Side-chain replacements in a nanobody against a Gloeobacter gamma-glutamylcyclotransferase family protein

The nanobody covers a mixed surface on its target, a gamma-glutamylcyclotransferase family protein from Gloeobacter. Two short helical regions, a stretch of strand and the neighbouring loops present charged side chains alongside aliphatic and aromatic ones.

Target sequence: MLFFWHAVDYLFVYGTLRRGEGNHPLLTGRTTFAGPASCHGFLYTVEDRYPVLRLDKSGPAVVGELYCPIDAARSQLFANLDRLEGVDEGLYQPEVLEQSSGSWLVYTAGPALVAYCQPENRIVGEDWCRYRIERSRLGQD

Starting nanobody: QVQLQESGGGLVQPGGSLRLSCAASGTFADLLVLGWYRQAPGKERELVASILSNGVTHYAESVEGRFTISRDNVKNTLYLQMNSLKPEDTAMYYCRDHESDSWGQGTQVTVSS

Co-folded model of the target and the binder:
Amino acid sequence: MLFFWHAVDYLFVYGTLRRGEGNHPLLTGRTTFAGPASCHGFLYTVEDRYPVLRLDKSGPAVVGELYCPIDAARSQLFANLDRLEGVDEGLYQPEVLEQSSGSWLVYTAGPALVAYCQPENRIVGEDWCRYRIERSRLGQD
Amino acid sequence: QVQLQESGGGLVQPGGSLRLSCAASGTFADLLVLGWYRQAPGKERELVASILSNGVTHYAESVEGRFTISRDNVKNTLYLQMNSLKPEDTAMYYCRDHESDSWGQGTQVTVSS
């Protein structure tokens, strides 16, 4: 099934799909790295297992990466991403940002994860990878 | 990988009720997002309900108001209470852990007069 967000120019990732993170292999062989990037919003931790984003033009820069889908892999890539992100479960929701470089797919807080978008869960600095490393050093038990 | 085992399926008349159970290996509290799915013959597997470790739930529109998902982190068990069952609810029902993408073997629910 083809959804409008499967036709985007880029995938913007800010969490477990980033290089060095556990879900990054879903992008391997199906995308090409297009560079570091940012968008504006607020990042929240979901029980320190993964982050969730709320877009906000007035928010700080959210640290992320851009990937360009390989055309031959596009259908499989987006089916896998929608499943990982739990779009049907209402965990994350796809949003398309129109940027000067093209359209960006971003998975943001869906109805189920919006409950975690609270001040006590805020990742100040909006960088999941840095947050995760710092939590690991502090023995976040 | 977590191992999941469903039970509680069976044959029931329209308007009846069933309670499905799903036992998990390991510590249930480590499983952030759990869900029930169903697959009728010749159809794609579809979400029925999901529940997060903090108690937040999400339901498919077709079952909302009739089905209730719950989890017992002490007993390591996920439940689906199904009320006001319809023939359209006939399917194989599966439990799933979202993070590991682990599925049980399924339990059959048949609603027939």
């Amino acid at each position: 099934m083809l959804f409008f967000w499967h036709a985007v120019d880029y995938l913007f990732v800010y969490g477990t799909l980033r290089r060095g993170e556990g879900n990054h292999p879903l992008l391997t062989g199906r995308t090409t790295f297009a560079g570091p990037a940012s968008c504006h919003g607020f990042l929240y931790t979901v029980e320190d297992r993964y982050p969730v984003l709320r877009l906000d033009k007035s928010g700080p820069a959210v640290v992320g990466e851009l990937y360009c889908p390989i055309d031959a892999a596009r259908s499989q890539l987006f089916a896998n991403l929608d499943r990982l992100e739990g779009v049907d479960e209402g965990l994350y929701q796809p949003e398309v940002l129109e940027q000067s470089s093209g359209s960006w797919l971003v998975y943001t807080a869906g109805p189920a994860l919006v409950a975690y978008c609270q001040p006590e869960n805020r990742i100040v600095g909006e960088d999941w990878c840095r947050y995760r490393i710092e939590r690991s050093r502090l023995g976040q038990d | 990988q977590v191992q999941l085992q469903e039970s509680g399926g069976g044959l029931v008349q329209p308007g009846g009720s069933l309670r499905l159970s799903c036992a998990a290996s390991g510590t249930f509290a480590d499983l952030l997002v759990l869900g029930w799915y169903r697959q009728a013959p010749g159809k794609e597997r579809e979400l029925v309900a999901s529940i997060l470790s903090n108690g937040v739930t999400h339901y498919a529109e077709s079952v909302e108001g009739r089905f209730t998902i719950s989890r017992d982190n002490v007993k390591n068990t996920l439940y689906l209470q199904m009320n006001s069952l319809k023939p359209e609810d006939t399917a194989m029902y599966y439990c799933r852990d979202h993070e590991s993408d682990s599925w049980g073997q399924g339990t059959q629910v048949t609603v027939s007069s």

Numbering runs sequentially along each chain and follows no antibody scheme. Each mutant carries one replacement in the nanobody and is compared with the baseline, the best design up to that point. All structures and outcomes are computed, with a predicted interface standing in for any binding experiment.

1. N54L replaces a CDR2 asparagine that hydrogen-bonds to the target's helical Y116 and rests against it. The change is predicted to be harmless, with no gain either, and the baseline stays. Leucine keeps the packing without the hydrogen bond, which suggests that nonpolar contact with the ring is an adequate substitute.

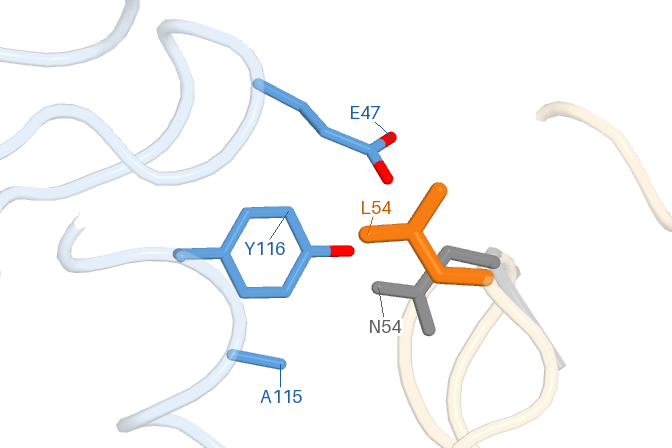
N54L near target E47, A115 and Y116, with the old side chain gray, the new one orange and target residues blue. The close-ups each come from a single predicted structure, whose polar contacts are dashed; only those that persist from model to model count as bonds in the text.

2. L32V shortens a CDR1 leucine that lies against target V46, E47, R49 and Y50. Predicted affinity is lower, and the leucine is kept. The mutant has no reliably modelled binding mode; valine may lack the reach to span these residues.

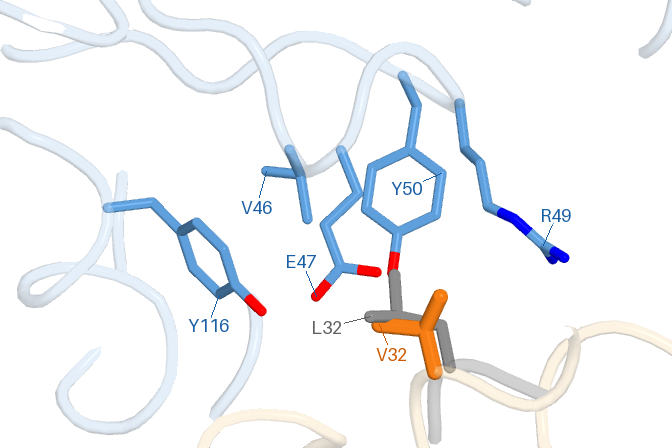
L32V beside target V46, E47, R49 and Y50.

3. N54I returns to the asparagine that bonds to and packs against target Y116. This mutant outperforms in silico and becomes the baseline. Isoleucine packs on Y116, while nanobody S50 gains contact with target E89 and nanobody H58 hydrogen-bonds to the backbone of target D88. Since leucine brings no gain, shape probably matters as well as hydrophobicity, perhaps by adjusting how CDR2 sits.

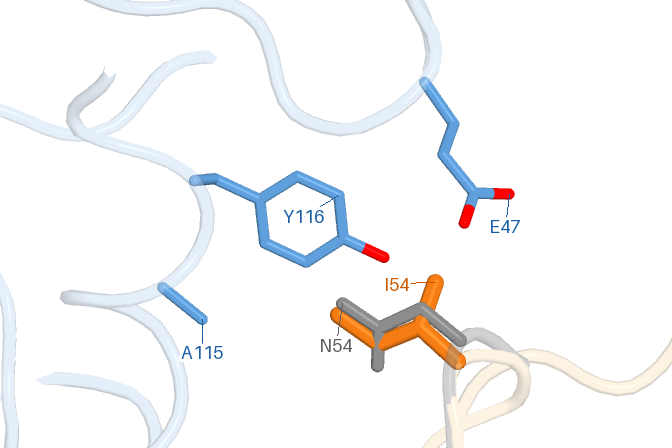
N54I with target E47, A115 and Y116.

4. S50H puts an imidazole ring in place of the CDR2 serine that now touches target E89. The mutant comes out far behind in the prediction and is dropped. No dependable pose emerges, plausibly because the space beside the glutamate is too tight for a ring.

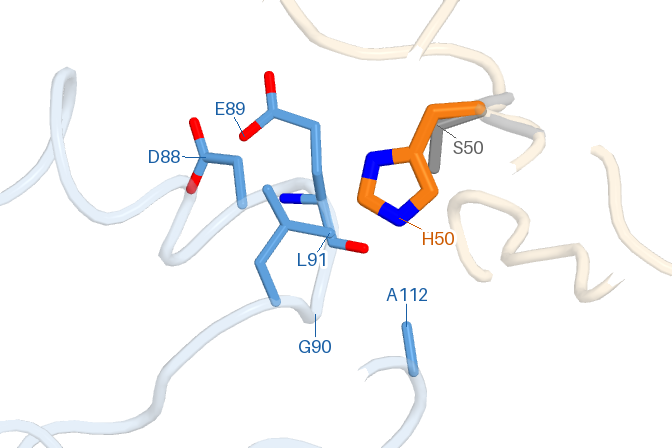
S50H laid onto the baseline pose, near target D88, E89, G90 and L91.

5. S53R exchanges a CDR2 serine that hydrogen-bonds to E47, in a target loop. Predicted affinity is higher, so R53 joins I54 in the baseline. The arginine forms a salt bridge with E47, and this pairing apparently outweighs the cost of approaching the like charge of target R49.

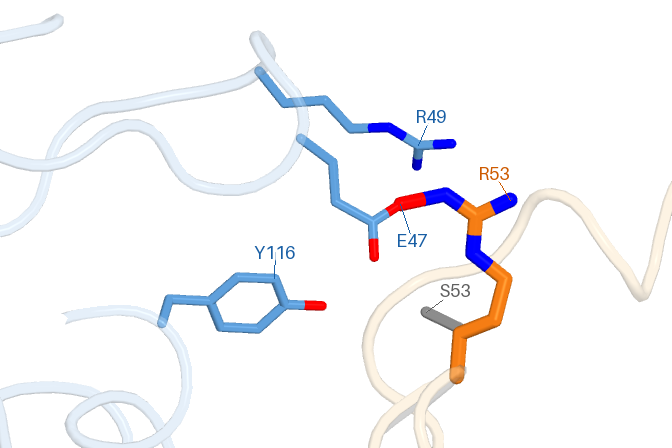
S53R with target E47, R49 and Y116.

6. V33Y enlarges the CDR1 valine that packs against target L91. It is predicted to be very harmful, and valine remains. The complex cannot be modelled with confidence, as might be expected if a bulky phenol crowds a close aliphatic contact.

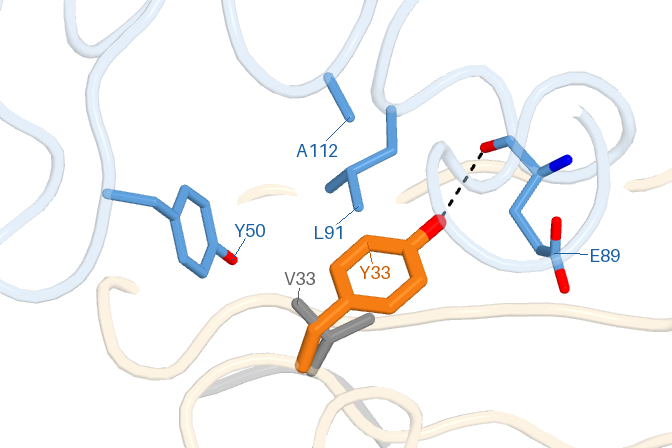
V33Y among target Y50, E89, L91 and A112.

7. I54V removes one carbon from the isoleucine resting on target Y116. The mutant underperforms in silico and is set aside. Valine still touches Y116, so the contacts alone do not explain the loss, although a smaller side chain may cover the ring less fully.

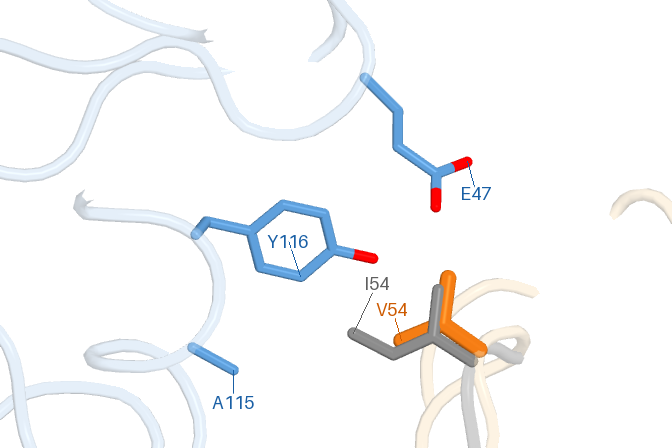
I54V near target E47, A115 and Y116.

8. E99Q neutralizes a CDR3 glutamate that forms a salt bridge with target R49 and packs on target Y50. Predicted affinity is much lower, and the baseline is unchanged. Glutamine keeps the Y50 contact but loses the bridge, and the hydrogen bond from nanobody H98 moves from the backbone of target L84 to that of R83. The lost charge pair and the shift in CDR3 may both contribute in this baseline.

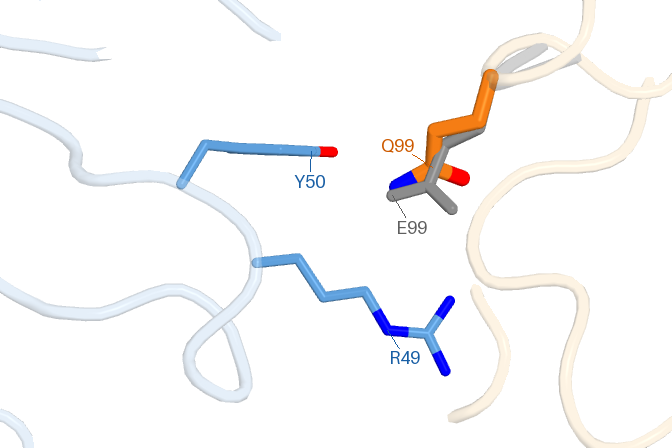
E99Q beside target R49 and Y50.

9. L52S places a small polar residue where a CDR2 leucine lies against target A112 and Y116. The mutant falls far behind in the prediction, leaving leucine in place. Its docking is uncertain, probably because serine cannot cover this nonpolar helical patch.

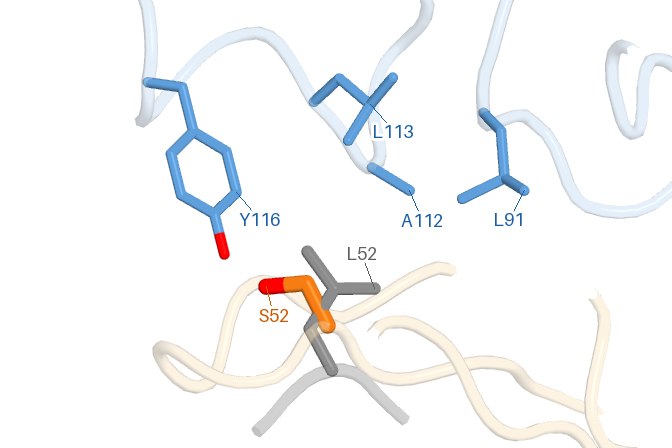
L52S with target L91, A112, L113 and Y116.

10. L32E introduces a carboxylate at the leucine that packs on target E47, R49 and Y50 in the current baseline. The replacement is predicted to be strongly harmful and is not kept. No credible pose is found. Although R49 offers an opposite charge, the loss of nonpolar packing and repulsion from E47 may count for more.

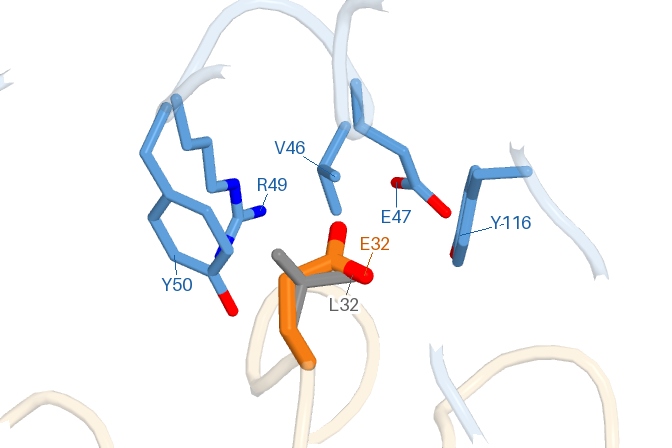
L32E superimposed on the baseline pose, with target V46, E47, R49 and Y50.

11. I54F substitutes an aromatic ring for the isoleucine on target Y116. It underperforms badly in silico, and isoleucine stays. Phenylalanine touches target E47 instead of Y116, and nanobody L52 loses its contact with target A112. The ring seems too large for the site and may unsettle its neighbour.

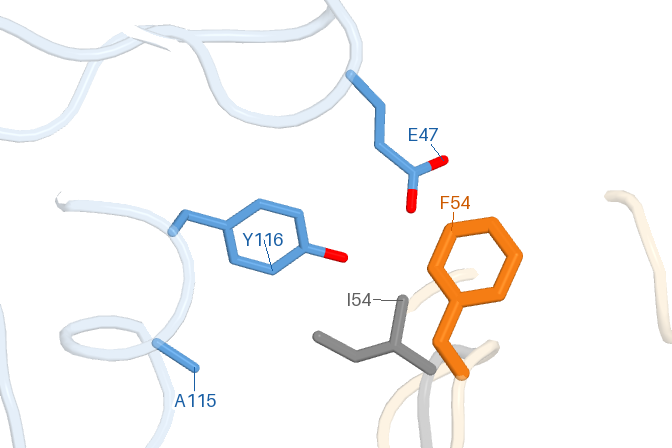
I54F near target E47, A115 and Y116.

12. H98F replaces a CDR3 histidine that hydrogen-bonds to the backbone of target L84 and packs on target L91. The mutant comes out ahead in the prediction and becomes the baseline, retaining R53 and I54. Phenylalanine gives up the hydrogen bond but packs against target G86, E89 and L91, and this broader contact is the likely benefit. Elsewhere, nanobody D30 trades its backbone hydrogen bond to target R49 for a salt bridge, nanobody L32 loses contact with R49, and nanobody E99 gains a hydrogen bond to target Y50.

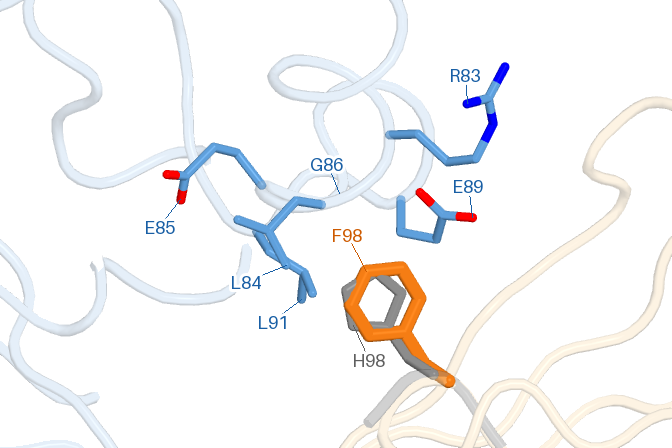
H98F with target R83, L84, G86, E89 and L91.

13. E99P puts proline at the glutamate that now hydrogen-bonds to and packs on target Y50. Predicted affinity is essentially unchanged, so the baseline keeps E99. Proline makes no persistent target contact. Nanobody D30 reverts from its salt bridge to a backbone hydrogen bond with target R49, while nanobody L32 and Y37 pick up packing on target R49 and E89, respectively. These gains may compensate. The contrast with E99Q suggests that the need for glutamate depends on context: here it is not paired with R49 to begin with.

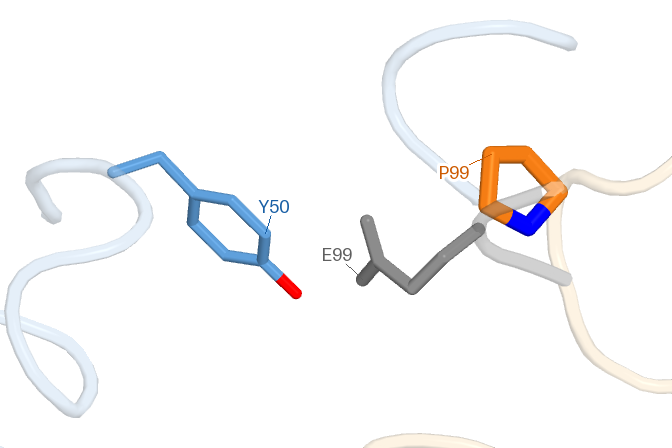
E99P beside target Y50.

14. S50R brings a long cation to the serine that packs on target E89 and now also hydrogen-bonds to its backbone. Predicted affinity is far lower, and serine is retained. The mutant lacks a trustworthy pose despite the nearby negative charge. As with histidine, lack of room is the simplest inference.

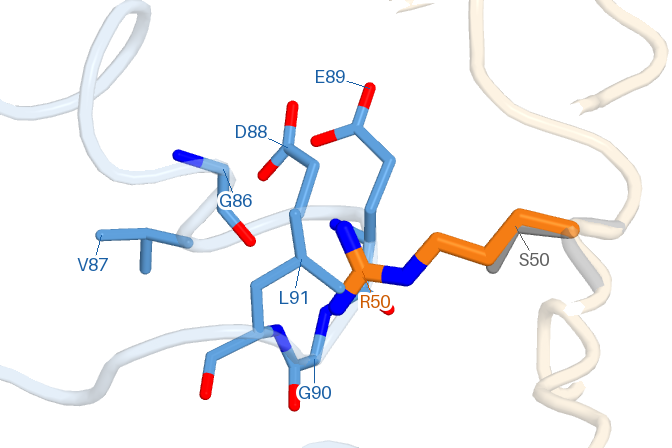
S50R laid onto the baseline pose, near target G86, D88, E89, G90 and L91.

15. L52Y makes an aromatic residue of the leucine on target A112 and Y116. It is predicted to be severely harmful and is discarded. The model finds no convincing arrangement of the two chains. Taken with L52S, this points to a site suited to a medium-sized nonpolar side chain.

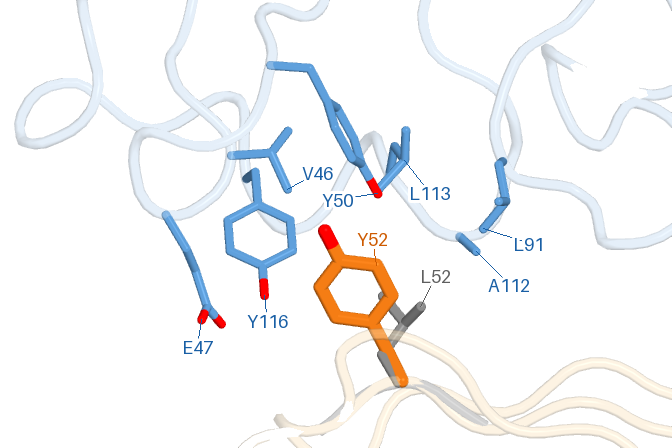
L52Y superimposed on the baseline pose, with target L91, A112, L113 and Y116.

16. R53Q removes the charge of the arginine that pairs with target E47 and lies close to target R49. The mutant underperforms by a wide margin in silico, and the baseline holds. Its placement is unresolved, suggesting that a neutral amide cannot stand in for the salt bridge, even though it would relieve repulsion from R49.

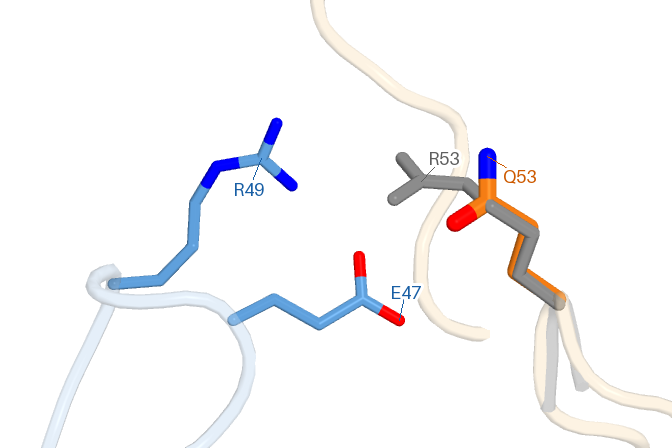
R53Q laid onto the baseline pose, beside target E47 and R49.

17. V33T swaps a methyl for a hydroxyl on the valine that touches target L91. It comes out well behind in the prediction, by a large margin, and is not adopted. No reliable complex is obtained. Threonine is nearly the size of valine, so polarity against the leucine is the probable cause.

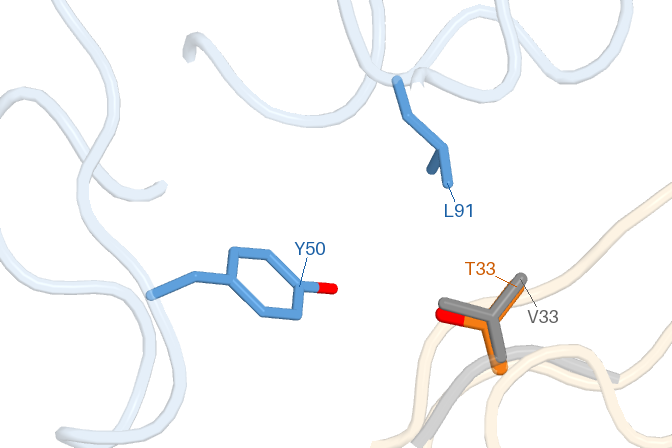
V33T superimposed on the baseline pose, near target Y50 and L91.

18. R53G deletes the side chain that bridges to target E47 next to target R49. Predicted affinity drops sharply, and arginine stays. Again the binding mode is uncertain. Losing the charge pair would account for both this result and R53Q, and glycine may also loosen the loop.

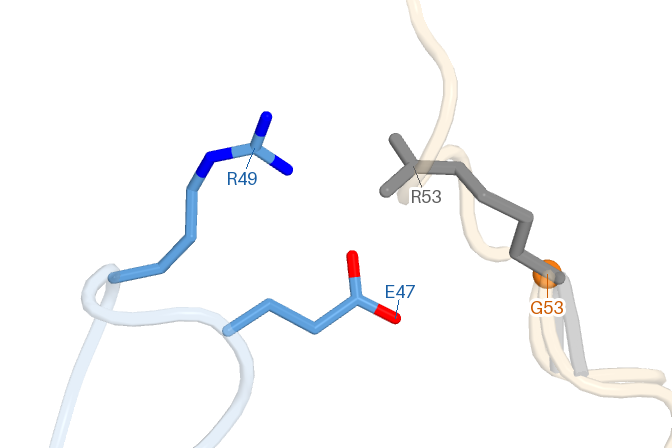
R53G laid onto the baseline pose, with target E47 and R49.

The best design overall is mutant 12, which carries S53R, N54I and H98F. It far outperforms the starting nanobody in silico, and its interface is predicted with confidence.

Final nanobody: QVQLQESGGGLVQPGGSLRLSCAASGTFADLLVLGWYRQAPGKERELVASILRIGVTHYAESVEGRFTISRDNVKNTLYLQMNSLKPEDTAMYYCRDFESDSWGQGTQVTVSS

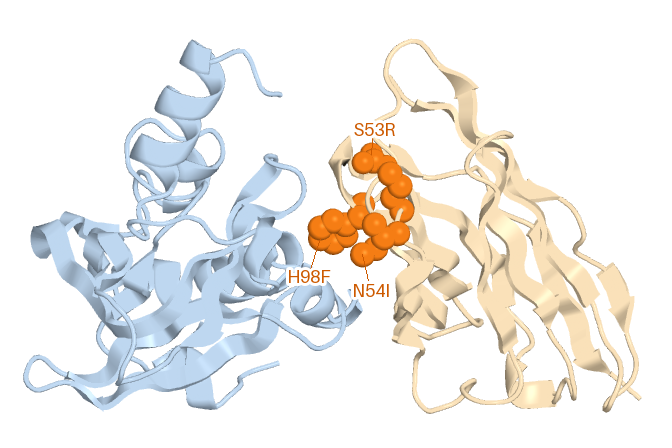
The whole final complex, with the target pale blue, the nanobody pale orange and the side chains at S53R, N54I and H98F as orange spheres.

On this target, the predictions favor closely fitted nonpolar side chains with a few well-placed charges. Target A112 and Y116 are best met by nanobody L52 and I54, target L91 by V33 and the ring of F98, and target E47 and Y50 by L32. A positive charge at nanobody position 53 is favored opposite target E47, and position 50 does best as a small serine beside target E89. That glutamate also receives a salt bridge from nanobody R96 and a hydrogen bond from framework Y37, while nanobody D30 pairs with target R49, though none of these three nanobody positions is varied here.

The predictions argue against bulk at nanobody positions 33, 50, 52 and 54, shortening at 32, 52 and 54, polar side chains at 32, 33 and 52, and loss of the charge at 53. Position 99 tolerates proline once F98 is present, but neutralizing it while it pairs with target R49 is disfavored.